# Interface mutations in a minibinder against ribosomal protein bS6

The target is small ribosomal subunit protein bS6 from Verrucomicrobiae.

Target sequence: MKRKYEGVYVLKMQGQEEGVEEMVGSITKELESSGAALEQIDRLGRREFANTNHAKQSHGYYVQFQFEAEPAAIENVEARLKLNDQVMLQHYRRL

Starting binder sequence: MEDVVEHLVRYQQRASRENGVRPMPDSELRRLLREVIRDVQSKEKPDDAVIGEVVQKYMKQTDEKVVAFILEVLFVNIRQEYRARQ

Computed backbone of the complex, before any changes:
């Protein structure tokens, strides 16, 4: 039975919004290939946090997806996206 | 919102382990998240921009990427809560 979920992601920011759109597309593909039906994508934008490592990557680009999926699909998507080093963190919650 | 706070406290435990960082103590994280929620509640009709400004203030005060991410997830949930009241 499909349920509504949110997924929040922080993506590595390299000063180019073009790379962000490629990553949004990759996340979309992983969700759909796992049987998810996308409902909404919200580009939350660039956020700043403290200099944890003195790199210019003290910023990340945040995206929220809302989708319907079987609960089992979440584990599959999470595992696949953990292999992508452009996704810094990911979080899922049932709505 | 308490269910979101507890969910994020549990998430920090897993995320910190997976990222090789030491988690903020649970009680400290709960206090932080509740403070952010109260700060937003103190505003007279918080819209997305106001909620974002409050959350960004706390994100700038942390040097831990997992905590910063948790604050952004909290932002998304606060925003949804206030949108549902309209």
């Amino acid at each position: 039975m499909k349920r509504k979920y949110e997924g929040v992601y922080v993506l590595k920011m390299q000063g180019q919004e073009e790379g962000v759109e490629e990553m949004v597309g990759s996340i979309t593909k992983e969700l759909e290939s796992s049987g998810a039906a996308l409902e909404q994508i919200d580009r939350l934008g660039r956020r700043e946090f403290a200099n944890t490592n003195h790199a210019k990557q003290s910023h990340g680009y945040y995206v929220q997806f809302q989708f319907e999926a079987e609960p089992a699909a979440i584990e599959n998507v999470e595992a696949r996206l953990k292999l992508n080093d452009q996704v810094m963190l990911q979080h899922y919650r049932r709505l | 919102m308490e269910d979101v706070v507890e969910h994020l406290v549990r998430y920090q435990q897993r995320a910190s382990r997976e990222n090789g960082v030491r988690p903020m103590p649970d009680s400290e994280l709960r206090r932080l998240l509740r403070e952010v929620i109260r700060d937003v509640q103190s505003k007279e009709k918080p819209d997305d921009a106001v909620i974002g400004e409050v959350v960004q203030k706390y994100m700038k005060q942390t040097d831990e990427k997992v905590v910063a991410f948790i604050l952004e997830v909290l932002f998304v949930n606060i925003r949804q809560e206030y949108r549902a009241r309209q």

All structures and changes in binding described here are computational predictions, and none has been checked by experiment.

## 1. Q80->R

For the binder in complex with the target, Q80->R is predicted to be a strongly affinity-enhancing change over the starting design. Q80, in helix 4, only grazes target E6, Q64, Q66 and L95. Arginine forms a salt bridge with E6, which probably outweighs its closeness to the positive target R93. Elsewhere, binder D3 gains a salt bridge with R93, and binder Q56 loses its hydrogen bond to the backbone of target E48. This candidate becomes the reference, the design on which further mutations are made and judged.

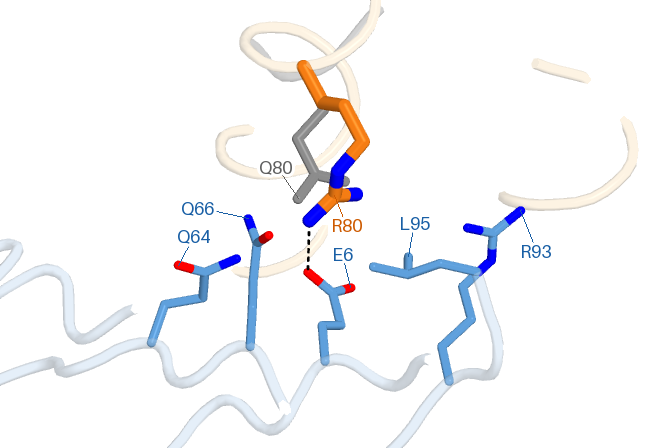
Binder Q80->R, with the old side chain in gray, the new one in orange, and target E6, Q64, Q66, R93 and L95 in blue. Throughout, dashed lines are the polar contacts of just the one model drawn; some don't hold up in repeat predictions, and the text doesn't count them.

## 2. V66->F and A68->H

If the binder undergoes V66->F and A68->H, its complex with the target is expected to form far less readily. In the reference, these small helix 4 residues rest against target L89 and F49, respectively. The candidate cannot be placed reliably on the target. Both rings may be too bulky for such close contacts, although their effects cannot be separated. Neither is kept.

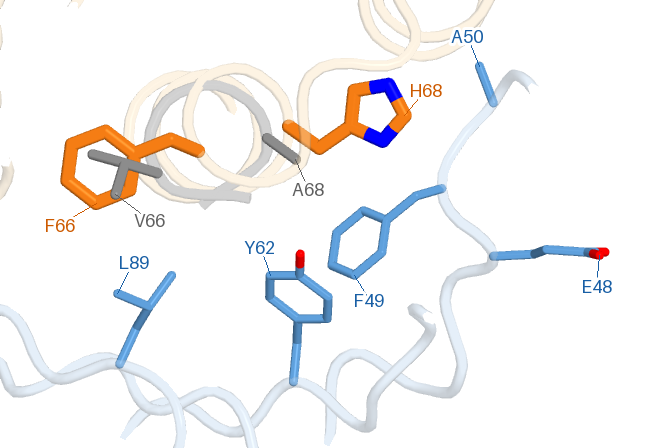
Binder V66->F and A68->H beside target E48, F49, A50, Y62 and L89.

## 3. K60->I and F69->I

In terms of predicted binding, K60->I with F69->I is a large step backward from the reference. Binder F69 reaches from helix 4 across the target's sheet, touching V8, Y9, V10, Y62, L89, Q90 and H91. Binder K60, in helix 3, makes a backbone hydrogen bond with target A50. No dependable complex emerges, plausibly because isoleucine cannot cover the surface that a flat ring does, though K60->I may contribute. The reference stands.

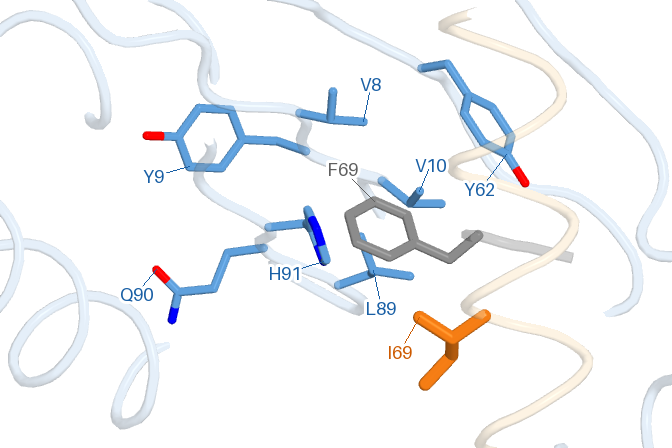
Binder F69->I with target residues including V8, V10, Y62 and H91.

## 4. N77->M

The N77->M candidate is predicted to bind far more weakly than the reference. The amide of binder N77, in helix 4, hydrogen-bonds to target E6 and R93. Methionine is longer and largely nonpolar, so it presumably leaves these charged groups without that partner. The candidate has no well-defined binding mode and is dropped.

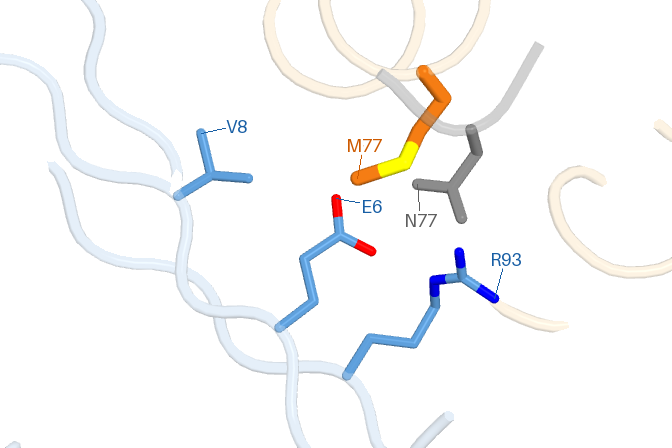
Binder N77->M near target E6, V8 and R93.

## 5. Q56->D and F69->L

For the variant with Q56->D and F69->L, computed affinity declines sharply. Binder Q56, in helix 3, only brushes target R47, whereas F69 lies across the hydrophobic part of the target's sheet. Loss of the ring is therefore the likelier cause, even though leucine is also hydrophobic. The modelled complex is too uncertain to confirm this, and the pair is discarded.

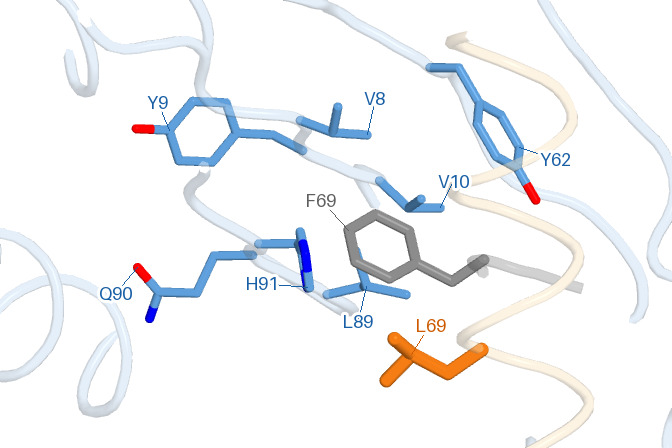
Binder F69->L with target residues including V8, Y62, L89 and H91.

## 6. E18->D and A68->I

If the binder is given E18->D and A68->I, it is predicted to bind the target much worse. Binder E18, in helix 1, forms a salt bridge with target K82, and binder A68 sits against target F49. Aspartate keeps the charge but shortens the reach, while isoleucine adds branched bulk. Either could be responsible, as there is no reliable structure to distinguish them. The reference is unchanged.

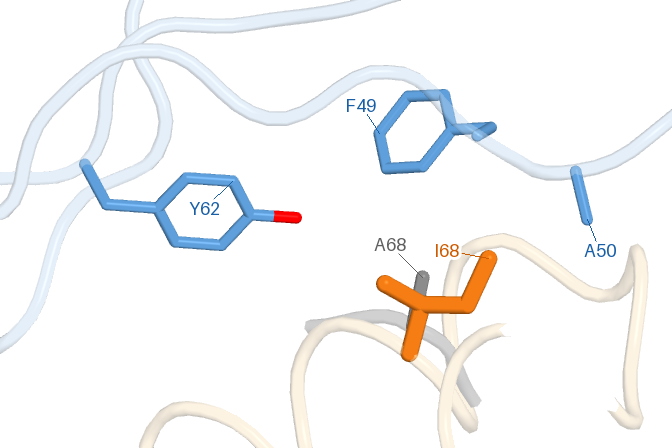
Binder A68->I beside target F49, A50 and Y62.

## 7. V73->N

V73->N is modelled as a strongly affinity-reducing change for the complex. Binder V73, one helical turn from F69, makes nonpolar contact with target V8 and H91. Asparagine is similar in size but polar, and burying its amide without hydrogen-bond partners would probably be costly. The candidate finds no convincing position on the target, so valine stays.

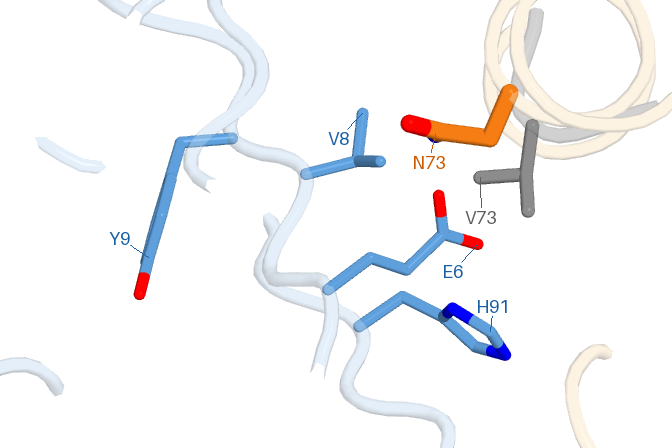
Binder V73->N, laid onto the earlier design's pose, with target E6, V8, Y9 and H91.

## 8. V66->Y and F69->V

With V66->Y and F69->V, the complex is predicted to form much less readily. Both original binder residues touch target L89, and F69 also spans the neighbouring strands. The pair enlarges one side chain and shrinks the other, but tyrosine at 66 apparently cannot stand in for the ring at 69. The new contacts cannot be assigned with confidence, and neither mutation is retained.

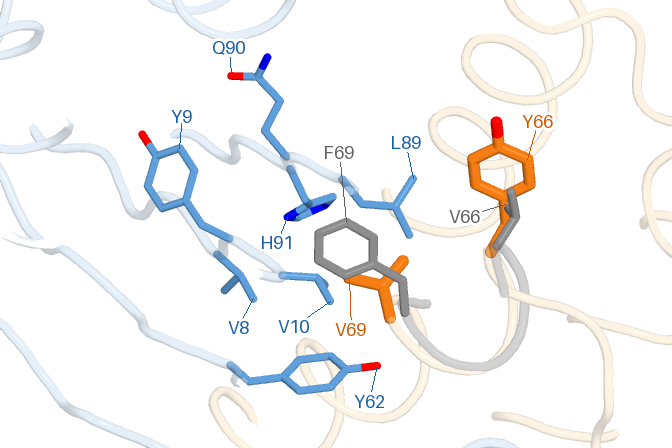
Binder V66->Y and F69->V with target residues including V10, Y62, L89 and H91.

## 9. Q56->A and F75->I

In terms of computed binding, Q56->A with F75->I is a major setback relative to the reference. Binder Q56 lightly touches target R47, and binder F75, in helix 4, skims target L44 and R47. Neither replacement keeps a persistent contact. In addition, binder E72 and V76 lose contact with L44, and binder R79 loses its salt bridge with target D42. These peripheral residues may thus help to seat helix 4. The candidate is set aside.

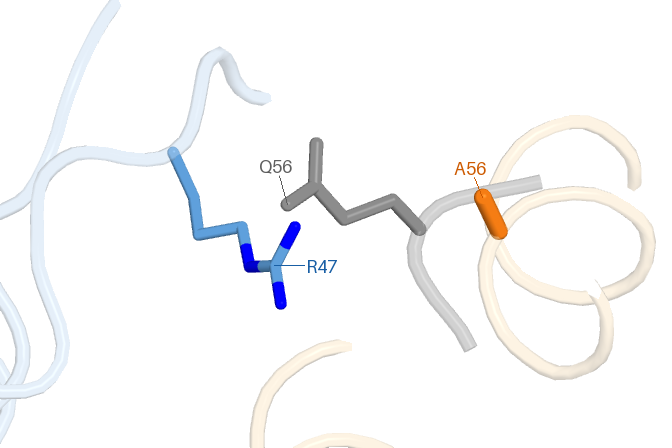
Binder Q56->A near target R47.

## 10. A68->V and F69->L

The candidate carrying A68->V and F69->L is expected to bind far more weakly than the reference. Binder V68 meets target R47 and Y62 in place of F49. Binder L69 still touches target V10, Y62, L89 and H91, but no longer reaches V8, Y9 or Q90. Added contacts from binder H7 to target R93, and from binder K65 to target F49 and M88, do not make up the difference. Reduced coverage of the sheet is a plausible cause, although leucine is again not tested alone. Both mutations are dropped.

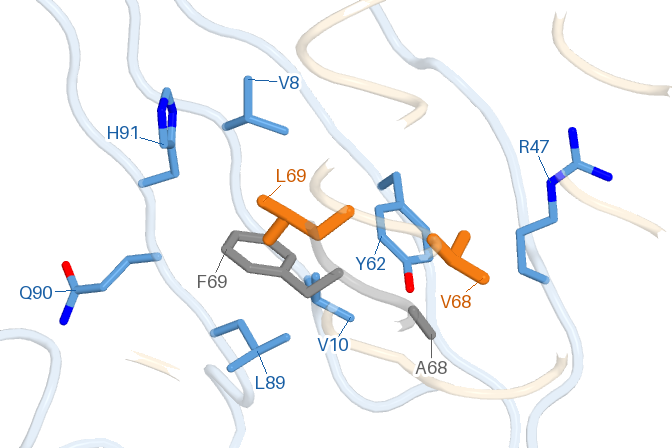
Binder A68->V and F69->L with target V8, V10, R47, Y62, L89, Q90 and H91.

## 11. Q13->A and F69->G

For the variant with Q13->A and F69->G, predicted affinity falls steeply. Binder Q13, in helix 1, has no lasting contact with the target, which points toward position 69. Glycine removes the whole side chain from the patch around target V8, Y62 and L89, and it also tends to destabilize helices. No trustworthy complex results, and the reference is retained.

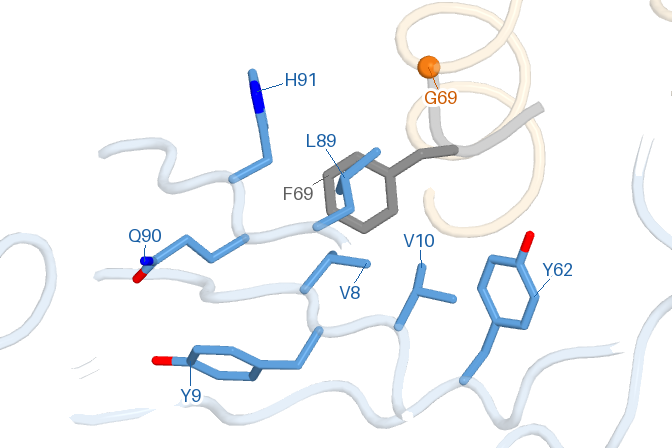
Binder F69->G with target residues including V8, V10, Y62 and L89.

## 12. V76->H

Given V76->H, the binder is expected to bind the target far worse. V76, in helix 4, fits against target L44 and Q64. Histidine is larger and more polar, and probably suits this part of the sheet less well than a compact aliphatic group. The candidate's placement is uncertain, and it is not carried forward.

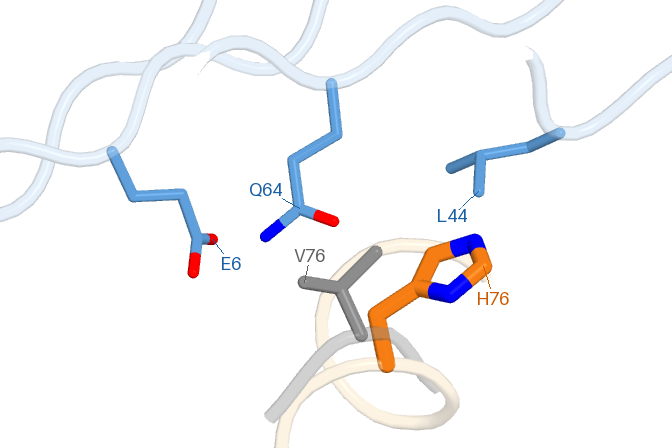
Binder V76->H beside target E6, L44 and Q64.

## 13. H7->E and F75->Y

For the binder in complex with the target, H7->E with F75->Y is predicted to be an affinity-enhancing change. Binder H7, in helix 1, lies against target H91 and hydrogen-bonds to it. Glutamate instead rests against target R93 and forms a salt bridge there. Binder Y75, like the phenylalanine before it, only skims target L44 and R47, while binder V76 loses contact with L44. The new charge pair is the more evident explanation, but neither mutation is isolated. Both enter the new reference.

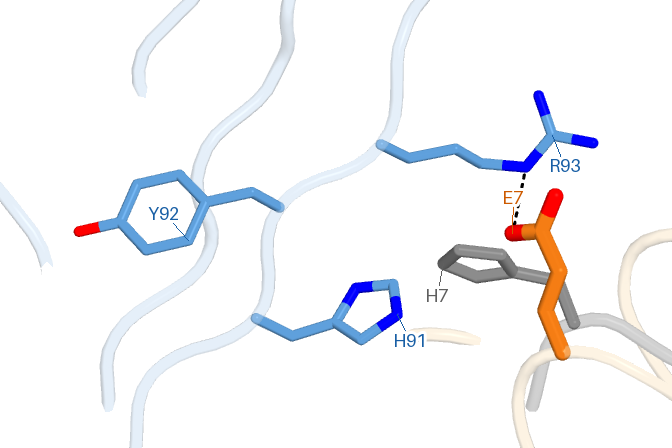
Binder H7->E with target H91, Y92 and R93.

## 14. A15->I and N77->Q

If the binder undergoes A15->I and N77->Q, the modelled complex forms far less readily. In the current reference, binder A15 in helix 1 makes marginal contact with target L89, and binder N77 hydrogen-bonds to target E6. Glutamine keeps the amide, but its extra methylene may misplace it, and isoleucine may crowd L89. Without a dependable structure, both explanations stay open. The pair is rejected.

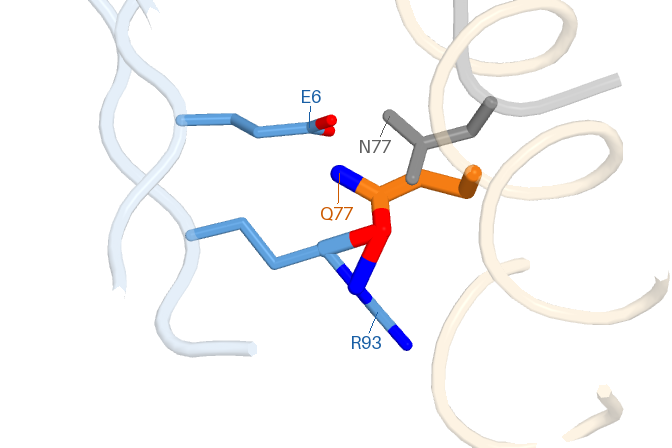
Binder N77->Q near target E6 and R93.

## 15. Y11->R and R80->L

In terms of expected binding, Y11->R with R80->L falls far behind the reference. Binder Y11, in helix 1, lies against target Q90 and H91 and hydrogen-bonds to the Q90 backbone. Binder R80 pairs with target E6. Leucine cannot make that salt bridge, and flexible arginine is unlikely to reproduce the fit of the tyrosine ring and hydroxyl. No clear binding mode remains, and neither mutation is adopted.

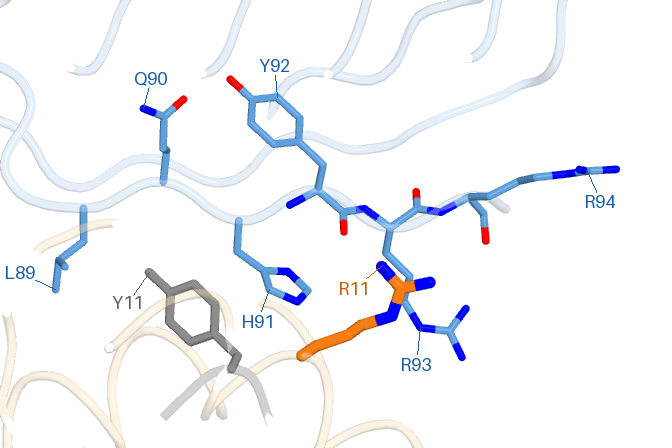
Binder Y11->R, laid onto the earlier design's pose, with target residues L89 through R94.

## 16. L8->Y and N77->Y

The binder with L8->Y and N77->Y is computed to bind much more weakly than the reference. Binder L8, in helix 1, contacts target H91, while binder N77 supplies a hydrogen bond to target E6. Tyrosine adds considerable bulk at both sites and could hold the helices away from the sheet, although the complex is too poorly defined to show this. The reference stays as it is.

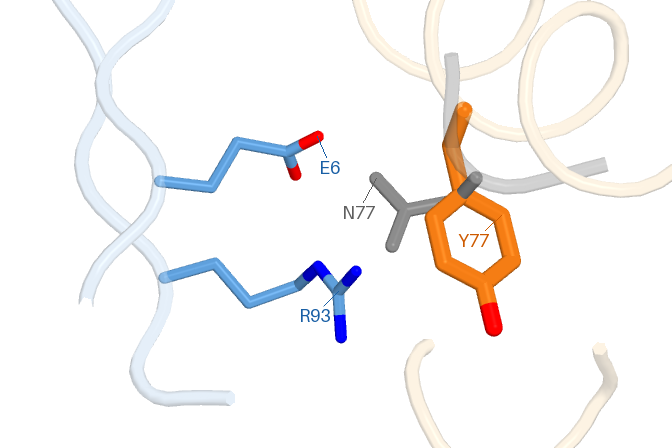
Binder N77->Y beside target E6 and R93.

## 17. F69->E

For the F69->E variant, predicted affinity declines by a wide margin. Here position 69 changes alone, so the loss can be assigned to it. Glutamate would put a charge where the ring covers target V8, V10, Y62 and L89, probably sacrificing hydrophobic contact and adding a desolvation cost. The candidate has no reliable orientation on the target, and phenylalanine is kept.

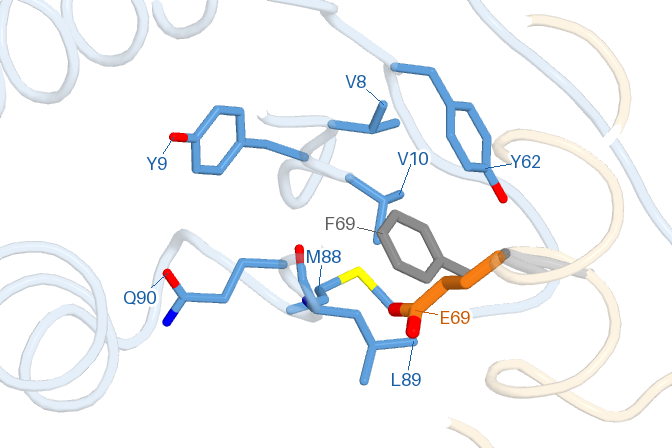
Binder F69->E, laid onto the earlier design's pose, with target V8, Y9, V10, Y62, M88, L89 and Q90.

## 18. E64->M and V76->H

If the binder is given E64->M and V76->H, it is predicted to bind far worse. Binder position 64 lies in a loop and has no consistent target contact with either side chain. Binder H76 touches target L44, whereas V76 touches Q64, and binder V4 gains contact with target R93. These shifts do not explain so large a loss, but candidate 12 suggests that histidine is the cause. Neither mutation is kept.

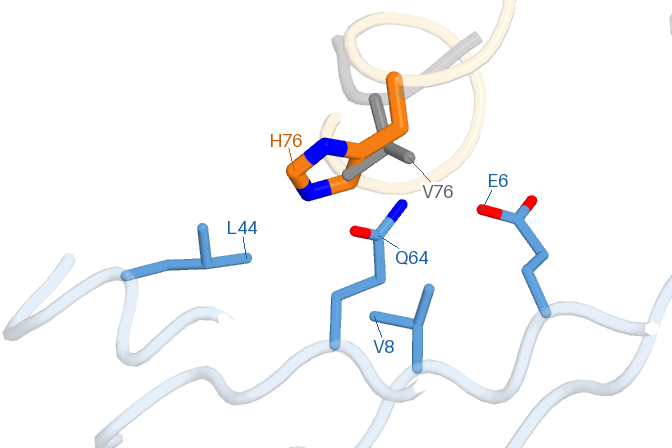
Binder V76->H with target E6, V8, L44 and Q64.

## 19. E64->N and E72->M

E64->N with E72->M is predicted to enhance the binder's affinity for the target. Binder E72, in helix 4, lies against target L44, R47 and Y62 and forms a salt bridge with R47. Methionine keeps the same neighbours without the charge pair, which suggests that nonpolar contact is enough here. Binder N64 just reaches target F49. Next to it, binder D63 gains contact with target A50 and a hydrogen bond to target T52, while binder E7 gains a hydrogen bond to target H91. The benefit cannot be divided between the mutations, and both are carried forward.

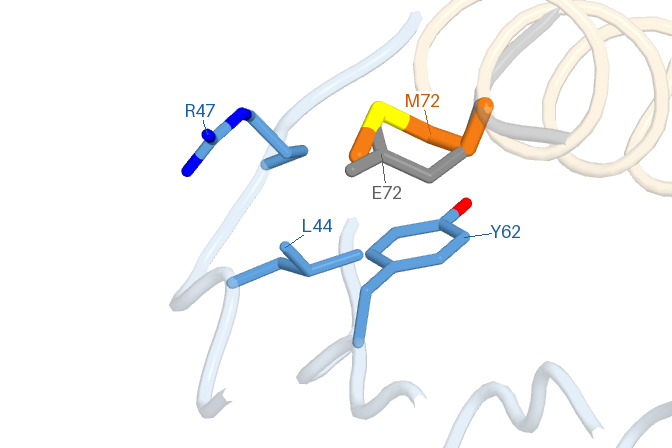
Binder E72->M with target L44, R47 and Y62.

## Final design and interface preferences

Candidate 19 is the best design overall and is predicted to bind far better than the starting binder. It carries H7->E, E64->N, E72->M, F75->Y and Q80->R, and its interface is modelled with confidence.

Final binder sequence: MEDVVEELVRYQQRASRENGVRPMPDSELRRLLREVIRDVQSKEKPDDAVIGEVVQKYMKQTDNKVVAFILMVLYVNIRREYRARQ

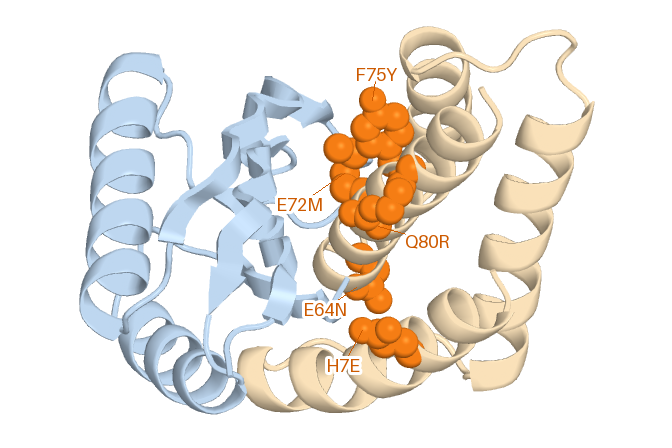
The whole final complex, with the target in pale blue, the binder in pale orange and the side chains that differ from the start as orange spheres.

The predictions favor a closely fitted hydrophobic face on binder helix 4 against the target's sheet. Its centre is the aromatic ring of F69, over target V8, V10, Y62, L89 and H91. Around it, they favor small nonpolar side chains at binder positions 66, 68, 73 and 76, and they accommodate methionine at 72. Binder L8 and Y11 extend this surface from helix 1 onto target H91.

At the edges, the predictions favor complementary charges and hydrogen bonds. The clearest case is arginine at binder position 80, opposite target E6. Acidic residues at binder positions 3 and 7 suit target R93, as does the short amide of binder N77. The final model also pairs binder R14, E18 and R79 with target E78, K82 and D42, respectively.

The changes to avoid, on the evidence of single mutations, are a negative charge at binder position 69, a polar amide at 73, histidine at 76 and methionine at 77. Paired mutations argue less directly against smaller side chains at 69, extra bulk at 66, 68 or 77, and trimming 56 and 75 together. Overall, the predictions favor preserving the ring at 69 and its compact neighbours while adjusting the residues around them.